Biochemist: The target is a bacterial HicB family protein, with the sequence: MTEVTLTTIYEEAEEGGYIGYVAELPGANTQGETLEDVRQNLTEAIQLILEANREEFERQYSPSAKVTREQLILRAA

The starting antibody Fv, with its heavy chain (HC) and light chain (LC) each numbered sequentially, is: VH: QVQLVQSGAEVKKPGASVKVSCKAFGYTFTYHYIHWVRQAPGQGLEWVGWIYPESGRTRYAQKFQGRVTMTRDTSISTAYMELSRLRSDDTAVYYCARDNMALNTAFDSWGQGTMVTVSS VL: DIQMTQSPSSVSASVGDRVTIACQASQYTFSYPNWYQQRPGKAPQLLIYAGFVLQSGVPSRFSGSGSGTDFTLTINSLQPEDFATYYCQQNYDFRHTFGGGTKLEIK

A model of the two together, with the target as the first chain:
């Protein structure tokens, strides 16, 4: 199985605290006092952005008679 | 339901200080930054600074450094902003706002605003 | 600090029109802007976060888009209640910057 991974980047801010963002998901970012807080908040931010993208697709989606829809789960082997 | 309730309007003379309060309801006060934003009459929004209630750490916009002090009392879930050496161009509505780190640090709840008028 | 240049400063439009408001950041970050609506005499309210994600309860006629340093807020099929001032907001390194605002007037 092959897993799909995301690259999270954490920077120490000059005046204290941490900035977190995701290389593959522009717009997914957070800030916080501790690295642990930033990890947790960034994970939630990722989930919210992926969900919002899915909801936007469903709102605009108008299926045709020739559509195939599947779910792909990627896991590392 | 998240709610921020601010203290009432203030009228001050130049050179005085003002302290505005912001009481939080409906969430764990210590888990979210509280920001202060002001808006002069007919003007846009201007960020003043934040406080993190758990630690008491603060950050202020450079324009306000040396004149603003942000504090909190976690026992009553209340944040404070004190602005000193007031001048007429400090006349504005002052808002407190809660950020949400998972929502791109957006300000997802705002107080009703406190009008501070500075006049001779 | 990042400067946010918002345009136009005001726009007049009719009910049912499509309106687009632009916001430009002075430098690239990985952060997309948040958008706020402020009705006359009221506190601002969060409309869109992370460039395009609608806050709960916000009608689907609002949308955000953009990348890099150039971002837009679009209102499709303008309604009378959309008469308000709109602000973009960028954050970077624990500091926050608002655009100058766009006042939307309904003809």
């Amino acid at each position: 199985m092959t897993e799909v991974t995301l690259t999270t980047i954490y920077e120490e801010a000059e005046e204290g605290g941490y900035i977190g963002y995701v290389a593959e998901l522009p717009g997914a970012n957070t800030q916080g006092e501790t690295l642990e807080d930033v990890r947790q908040n960034l994970t939630e931010a990722i989930q919210l952005i992926l969900e919002a993208n899915r909801e936007e697709f469903e709102r605009q989606y108008s299926p045709s008679a020739k559509v195939t829809r599947e779910q792909l789960i990627l896991r590392a082997a | 339901q998240v709610q921020l309730v601010q203290s009432g309007a203030e009228v001050k003379k130049p050179g005085a200080s003002v302290k505005v309060s912001c009481k939080a309801f409906g969430y764990t006060f210590t888990y979210h930054y509280i920001h202060w934003v002001r808006q002069a009459p007919g003007q846009g929004l201007e960020w003043v600074g934040w406080i993190y209630p758990e630690s008491g750490r603060t950050r202020y916009a450079q324009k306000f450094q040396g004149r603003v002090t942000m504090t909190r009392d976690t026992s009553i879930s209340t944040a404070y902003m004190e602005l000193s050496r007031l001048r007429s161009d400090d006349t504005a509505v002052y808002y407190c706002a809660r950020d949400n780190m998972a929502l791109n640090t957006a300000f997802d709840s705002w107080g009703q605003g406190t009008m501070v008028t500075v006049s001779s | 600090d990042i400067q946010m240049t918002q345009s136009p400063s005001s726009v007049s439009a009719s009910v049912g029109d499509r309106v687009t408001i632009a916001c430009q950041a002075s430098q690239y970050t990985f952060s997309y802007p948040n958008w706020y609506q402020q009705r006359p005499g009221k506190a601002p309210q969060l409309l869109i976060y992370a460039g395009f994600v609608l806050q709960s309860g916000v009608p689907s006629r609002f949308s955000g888009s953009g990348s890099g340093t150039d971002f837009t807020l679009t209102i499709n099929s303008l309604q009378p209640e959309d008469f308000a001032t709109y602000y973009c907001q960028q954050n970077y390194d624990f500091r926050h910057t608002f655009g100058g605002g766009t006042k939307l007037e309904i003809k």

Structural biologist: All structures and binding effects here are computed predictions, not experimental measurements.

Biochemist: How would you characterise the impact of HC R57S with HC T105Q on the bound state?

Structural biologist: It is predicted to be destabilised, so the starting design remains our reference. HC R57 forms a salt bridge with target E33 and hydrogen-bonds to the backbone of target E15, while HC T105 rests against target T30 and Q31. The variant cannot be placed reliably on the target. Removing a positive charge beside acidic residues is a plausible cost, but either substitution could be responsible.

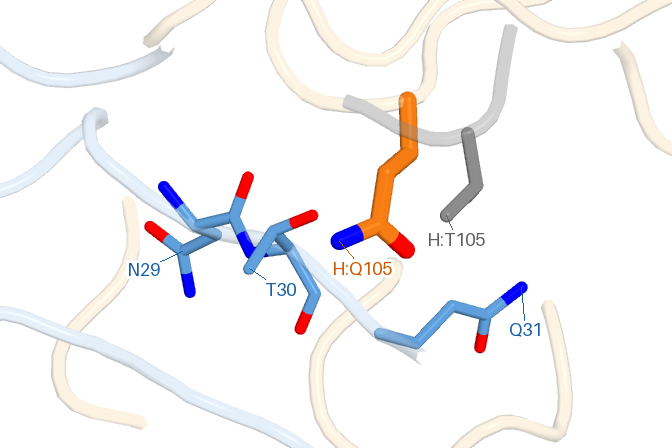
HC T105Q beside target N29, T30 and Q31, with the old side chain in gray, the new one in orange and target residues in blue. Only one of the repeated predictions is pictured each time, with dashes for its possible hydrogen bonds; some don't hold up in repeat predictions, and the text doesn't count them.

Biochemist: Predict the outcome of LC Y32F with LC N91T on complex formation.

Structural biologist: They are predicted to leave it essentially unaffected, and neither is kept. LC Y32 lies against target P26 and G27, whereas phenylalanine here retains only P26. LC N91 grazes target N29 and Q31, and threonine makes a backbone hydrogen bond to Q31. Target N29 loses hydrogen bonds from HC N104 and LC S31 but gains one from the LC F30 backbone, so the changes may offset each other.

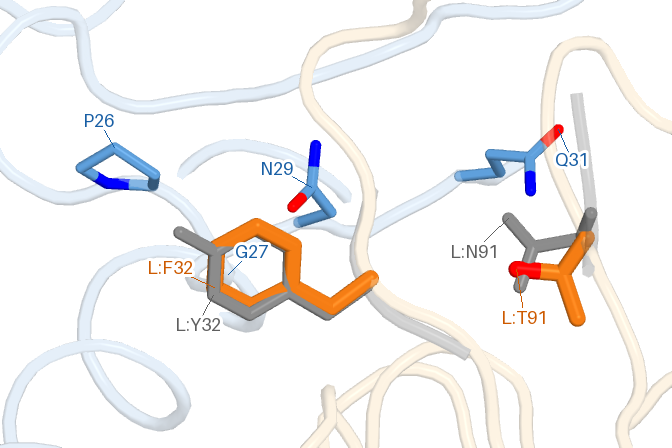
LC Y32F and LC N91T with target P26, G27, N29 and Q31.

Biochemist: What is the expected binding outcome of HC S55D with LC H96F?

Structural biologist: Likely impaired relative to the reference, so both are dropped. HC S55 only brushes target E33, as LC H96 does target Q31, and the variant has no dependable bound arrangement. Aspartate might be repelled by E33, though this trial cannot separate that from the effect of the phenylalanine.

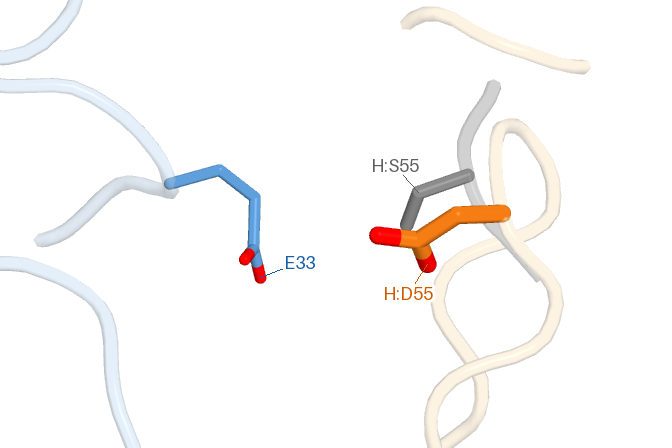
HC S55D near target E33.

Biochemist: Is HC Y33N expected to be affinity-enhancing or affinity-reducing?

Structural biologist: Expected to be reducing, so tyrosine stays. It lies over target G32 and E33 and hydrogen-bonds to E33. With asparagine, the antibody's placement becomes uncertain. Asparagine can also form hydrogen bonds, but probably lacks the reach and broad surface needed here.

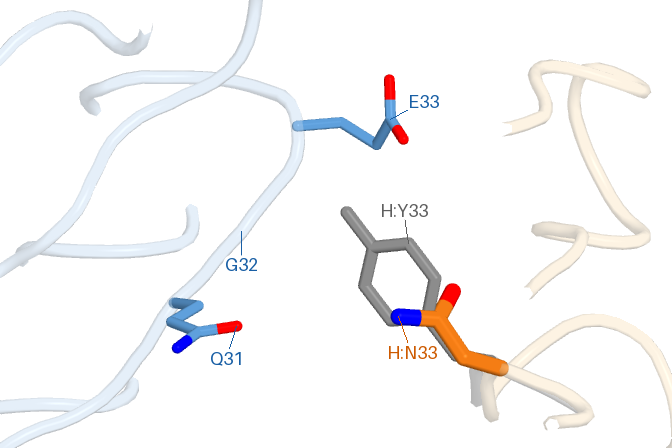
HC Y33N with target Q31, G32 and E33.

Biochemist: Is LC F30R predicted to strengthen or weaken binding?

Structural biologist: Predicted to strengthen it, and this variant becomes the reference. Phenylalanine sits against target Y21, with a main-chain hydrogen bond to target G27. Arginine keeps the Y21 contact, directs its backbone bond to target N29 and adds a salt bridge to target E11. Its long side chain seems to preserve packing while delivering a complementary charge. Elsewhere, HC M101 gains contact with target G32, while HC N104 and LC S31 lose their hydrogen bonds to target N29.

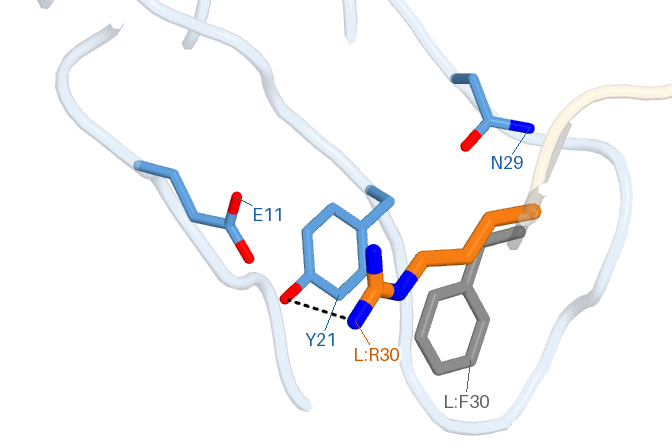
LC F30R with target E11, Y21 and N29.

Biochemist: How does HC Y52K affect the bound state?

Structural biologist: The modelled bound state is destabilised, and the reference stands. HC Y52 leans on target E33, while the lysine variant yields no trustworthy geometry. A positive charge near glutamate sounds attractive, but a flexible lysine may be a poor replacement for a flat ring.

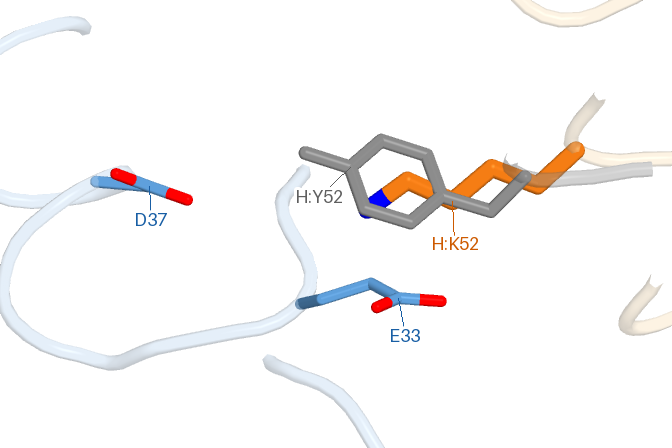
HC Y52K near target E33 and D37.

Biochemist: What would HC Y52H do to complex formation?

Structural biologist: It is predicted to make little difference, so tyrosine is retained. Histidine preserves the contact with target E33, although HC M101 loses touch with target G32. Taken with the lysine result, this suggests that the ring matters more than tyrosine's hydroxyl.

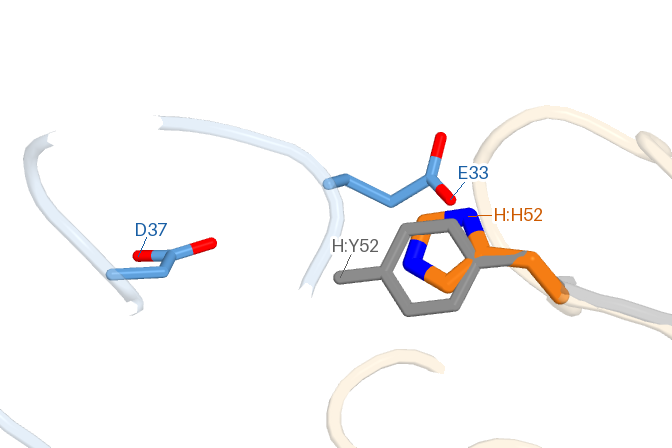
HC Y52H near target E33 and D37.

Biochemist: Report the expected binding outcome of HC M101N.

Structural biologist: Likely impaired relative to the reference, so it is set aside. HC M101 nestles against target G32 and N41, and its backbone hydrogen-bonds to target T30. No reliable complex emerges with asparagine. Since that backbone bond remains possible in principle, I suspect the shorter, polar side chain cannot replace methionine's packing.

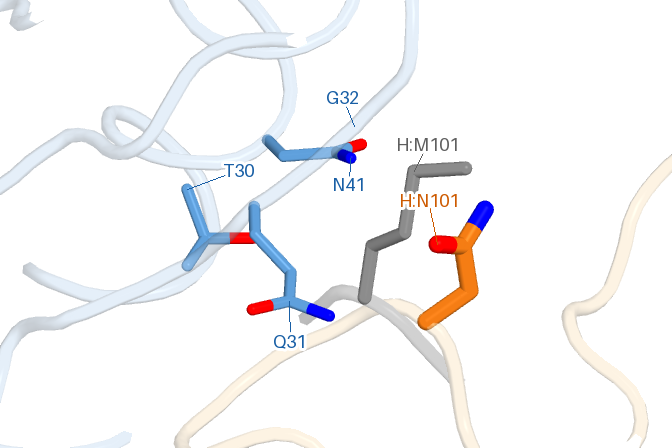
HC M101N with target T30, Q31, G32 and N41.

Biochemist: Should HC Y31K with LC H96Y enhance or reduce affinity?

Structural biologist: The pair is expected to enhance it, and both join the reference. LC H96 has no persistent target contact, whereas the longer tyrosine hydrogen-bonds to target Q31. Neither tyrosine nor lysine at HC 31 touches the target consistently in this comparison. The new bond is a plausible explanation, but neither substitution is tested alone.

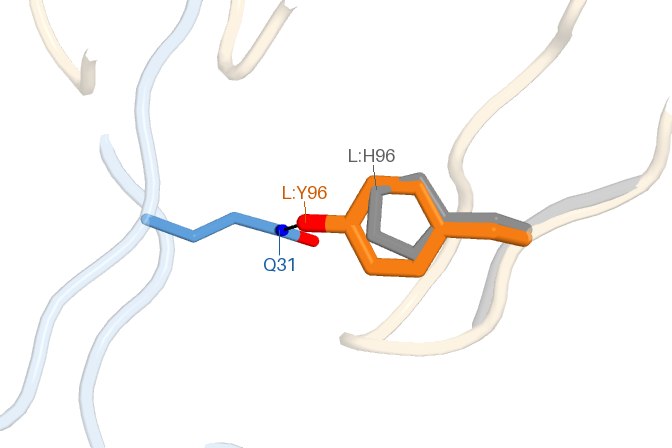
LC H96Y beside target Q31.

Biochemist: Is LC Y32P predicted to strengthen or weaken binding?

Structural biologist: Neither; predicted binding stays about the same, and proline is not adopted. It keeps tyrosine's contact with target G27 but gives up target P26. Meanwhile, LC A50 meets target G27 and LC F52 meets target A52, which may compensate for the missing aromatic ring.

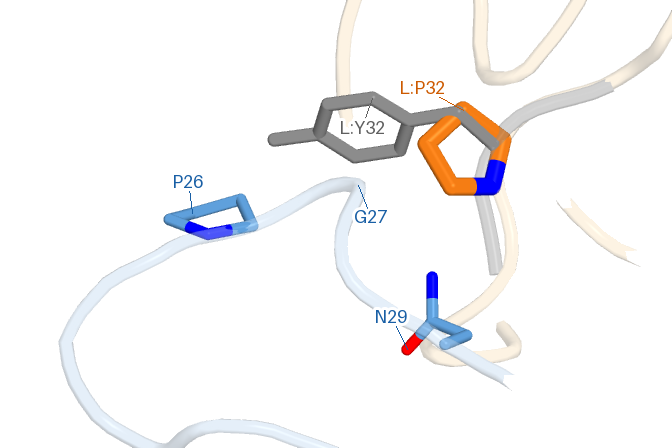
LC Y32P with target P26, G27 and N29.

Biochemist: How would you characterise the impact of HC T105N on the bound state?

Structural biologist: It is predicted to be greatly stabilised, making this the new reference. Threonine simply rests against target Q31. Asparagine maintains that contact and adds a hydrogen bond to the Q31 backbone, so its amide appears to have suitable reach and geometry for the target's strand. HC M101 also gains packing against target T30, while LC D93 loses its contact with target I19.

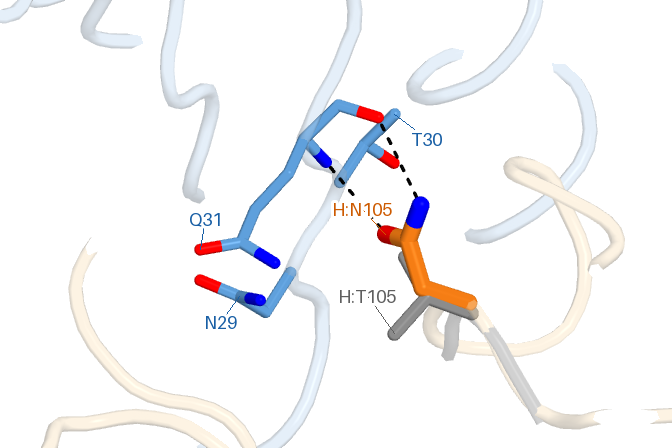
HC T105N with target N29, T30 and Q31.

Biochemist: Predict the outcome of LC F94N on complex formation.

Structural biologist: Complex formation is predicted to be disfavoured, so phenylalanine stays. It covers a patch formed by target A13, G17, Y18, I19, Q31 and G32. Asparagine retains only the backbone hydrogen bond to Q31. Hydrogen bonds from LC D93 and LC Y96 to target Q31 also disappear, as does that from HC Y33 to the target E33 backbone. The ring probably both buries surface and steadies its neighbours.

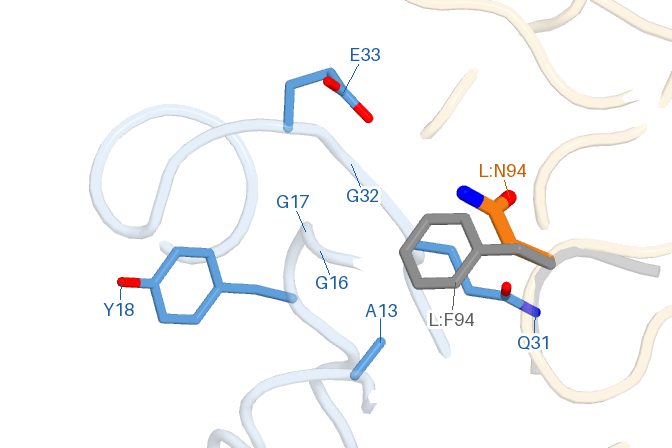
LC F94N with target A13, G17, Y18, Q31 and G32.

Biochemist: What binding outcome do you expect for HC S55H?

Structural biologist: Likely comparable to the reference, which keeps serine. Histidine turns a glancing contact with target E33 into packing and a hydrogen bond, and HC R57 gains a bond to the target G16 backbone. However, target E33 loses its packing with HC R57 and its backbone bond to HC Y33. The interactions seem to be redistributed with little net benefit.

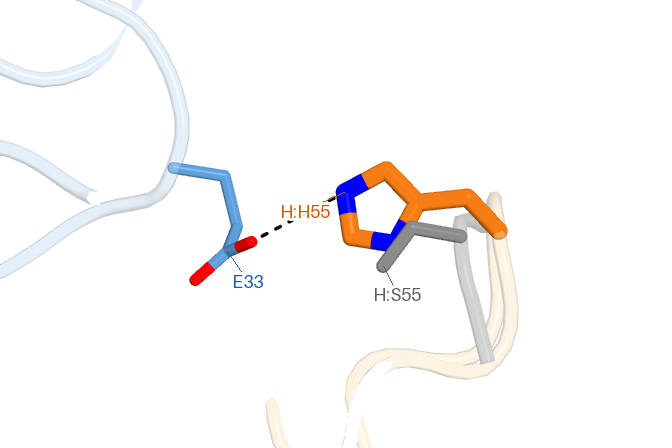
HC S55H beside target E33.

Biochemist: Is LC Y32G with LC D93N expected to be affinity-enhancing or affinity-reducing?

Structural biologist: Expected to be neither, so the reference is unchanged. Glycine gives up tyrosine's contacts with target P26 and G27. Asparagine loses aspartate's backbone hydrogen bond to target Q31 and only skims target A13, I19 and Q31. HC M101 also loses packing against target T30. Compensation may come from new hydrogen bonds linking HC Y52 to target D37 and the LC N91 backbone to target Q31, plus contact between LC R30 and target N29.

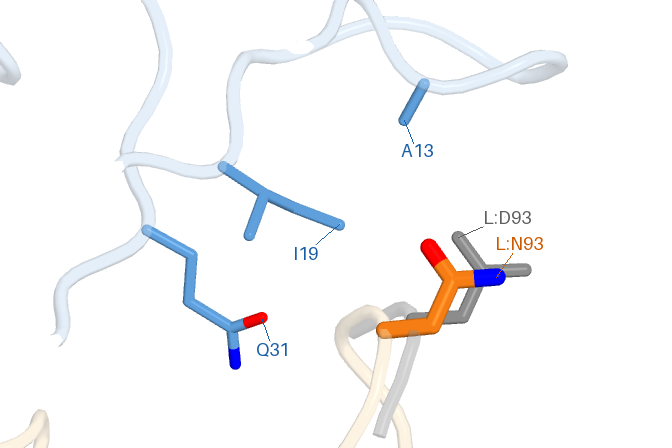
LC D93N with target A13, I19 and Q31.

Biochemist: Would LC Y32F on its own strengthen or weaken binding?

Structural biologist: Predicted binding stays about the same, and it is not carried forward. Phenylalanine covers target P26 and G27 as tyrosine does, and LC N91 gains contact with target Q31. The hydroxyl appears dispensable.

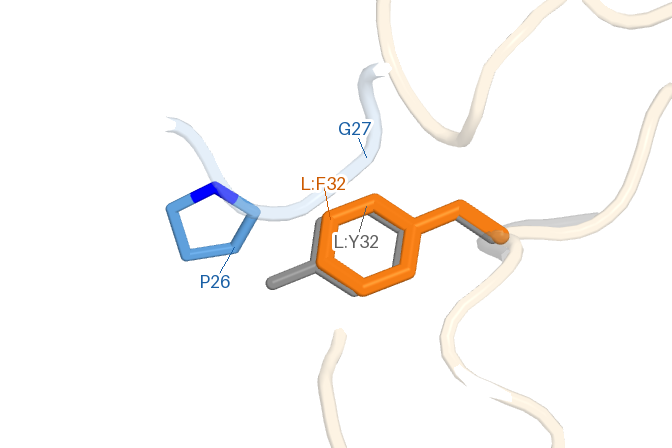
LC Y32F with target P26 and G27.

Biochemist: What is the impact of LC D93P on the bound state?

Structural biologist: Its predicted stability is essentially unaltered, so aspartate remains. The backbone hydrogen bond to target Q31 goes, leaving proline in faint contact with target I19 and Q31. LC Y96 also loses its bond to Q31, but the LC N91 backbone gains one, and LC Y92 settles against target I19. Neighbouring residues again seem to compensate.

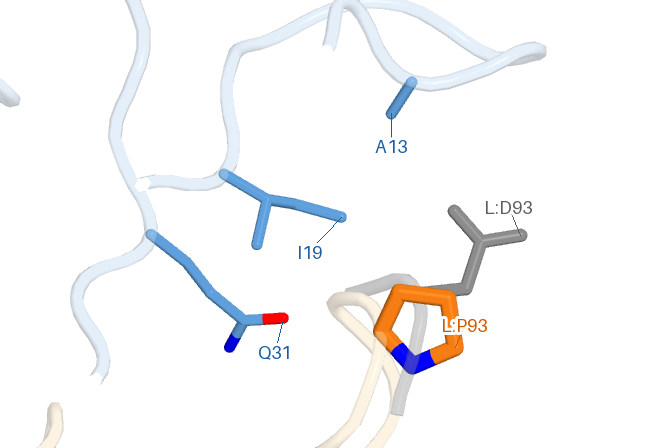
LC D93P with target A13, I19 and Q31.

Biochemist: Which design ranks highest overall?

Structural biologist: The one combining HC Y31K, HC T105N, LC F30R and LC H96Y, with far better predicted binding than the start. In its confidently modelled interface, HC K31 forms a salt bridge with target D37. LC R30 packs against and hydrogen-bonds to target Y21 without the earlier bridge to target E11, so that bridge may not be essential.

Its sequence is: VH: QVQLVQSGAEVKKPGASVKVSCKAFGYTFTKHYIHWVRQAPGQGLEWVGWIYPESGRTRYAQKFQGRVTMTRDTSISTAYMELSRLRSDDTAVYYCARDNMALNNAFDSWGQGTMVTVSS VL: DIQMTQSPSSVSASVGDRVTIACQASQYTRSYPNWYQQRPGKAPQLLIYAGFVLQSGVPSRFSGSGSGTDFTLTINSLQPEDFATYYCQQNYDFRYTFGGGTKLEIK

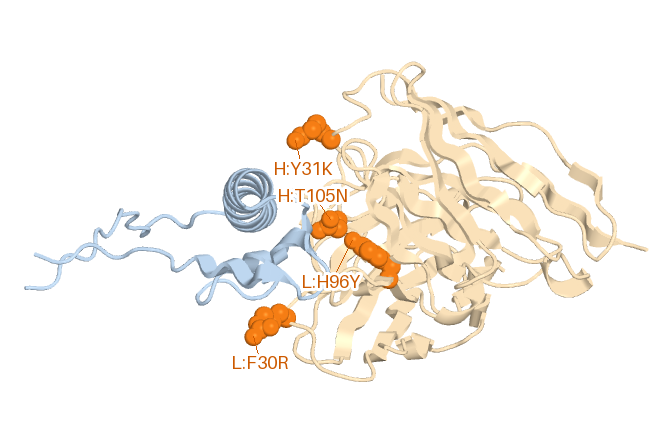
The whole final complex, with the target in pale blue, the binder in pale orange and side chains that differ from the start as orange spheres.

Biochemist: What does this target want from a binder?

Structural biologist: The predictions favour hydrogen bonds along the target strand from N29 to G32, surrounded by substantial packing. Asparagine at HC 105 is the clearest case, with tyrosine at LC 96 supported only alongside lysine at HC 31. For packing, they favour phenylalanine at LC 94, methionine at HC 101, tyrosine at HC 33 and a ring at HC 52. Arginine suits LC 30 beside target Y21, while HC R57 and HC R59 complement target E33 and E15, though neither is tested alone. LC 32 and LC 93 tolerate varied side chains without predicted gain.

The predictions argue against replacing the large side chains at HC 33, HC 101 or LC 94 with asparagine, or trading the HC 52 ring for lysine. More tentatively, since the evidence comes from paired substitutions, they discourage removing positive charge or adding negative charge near target E33.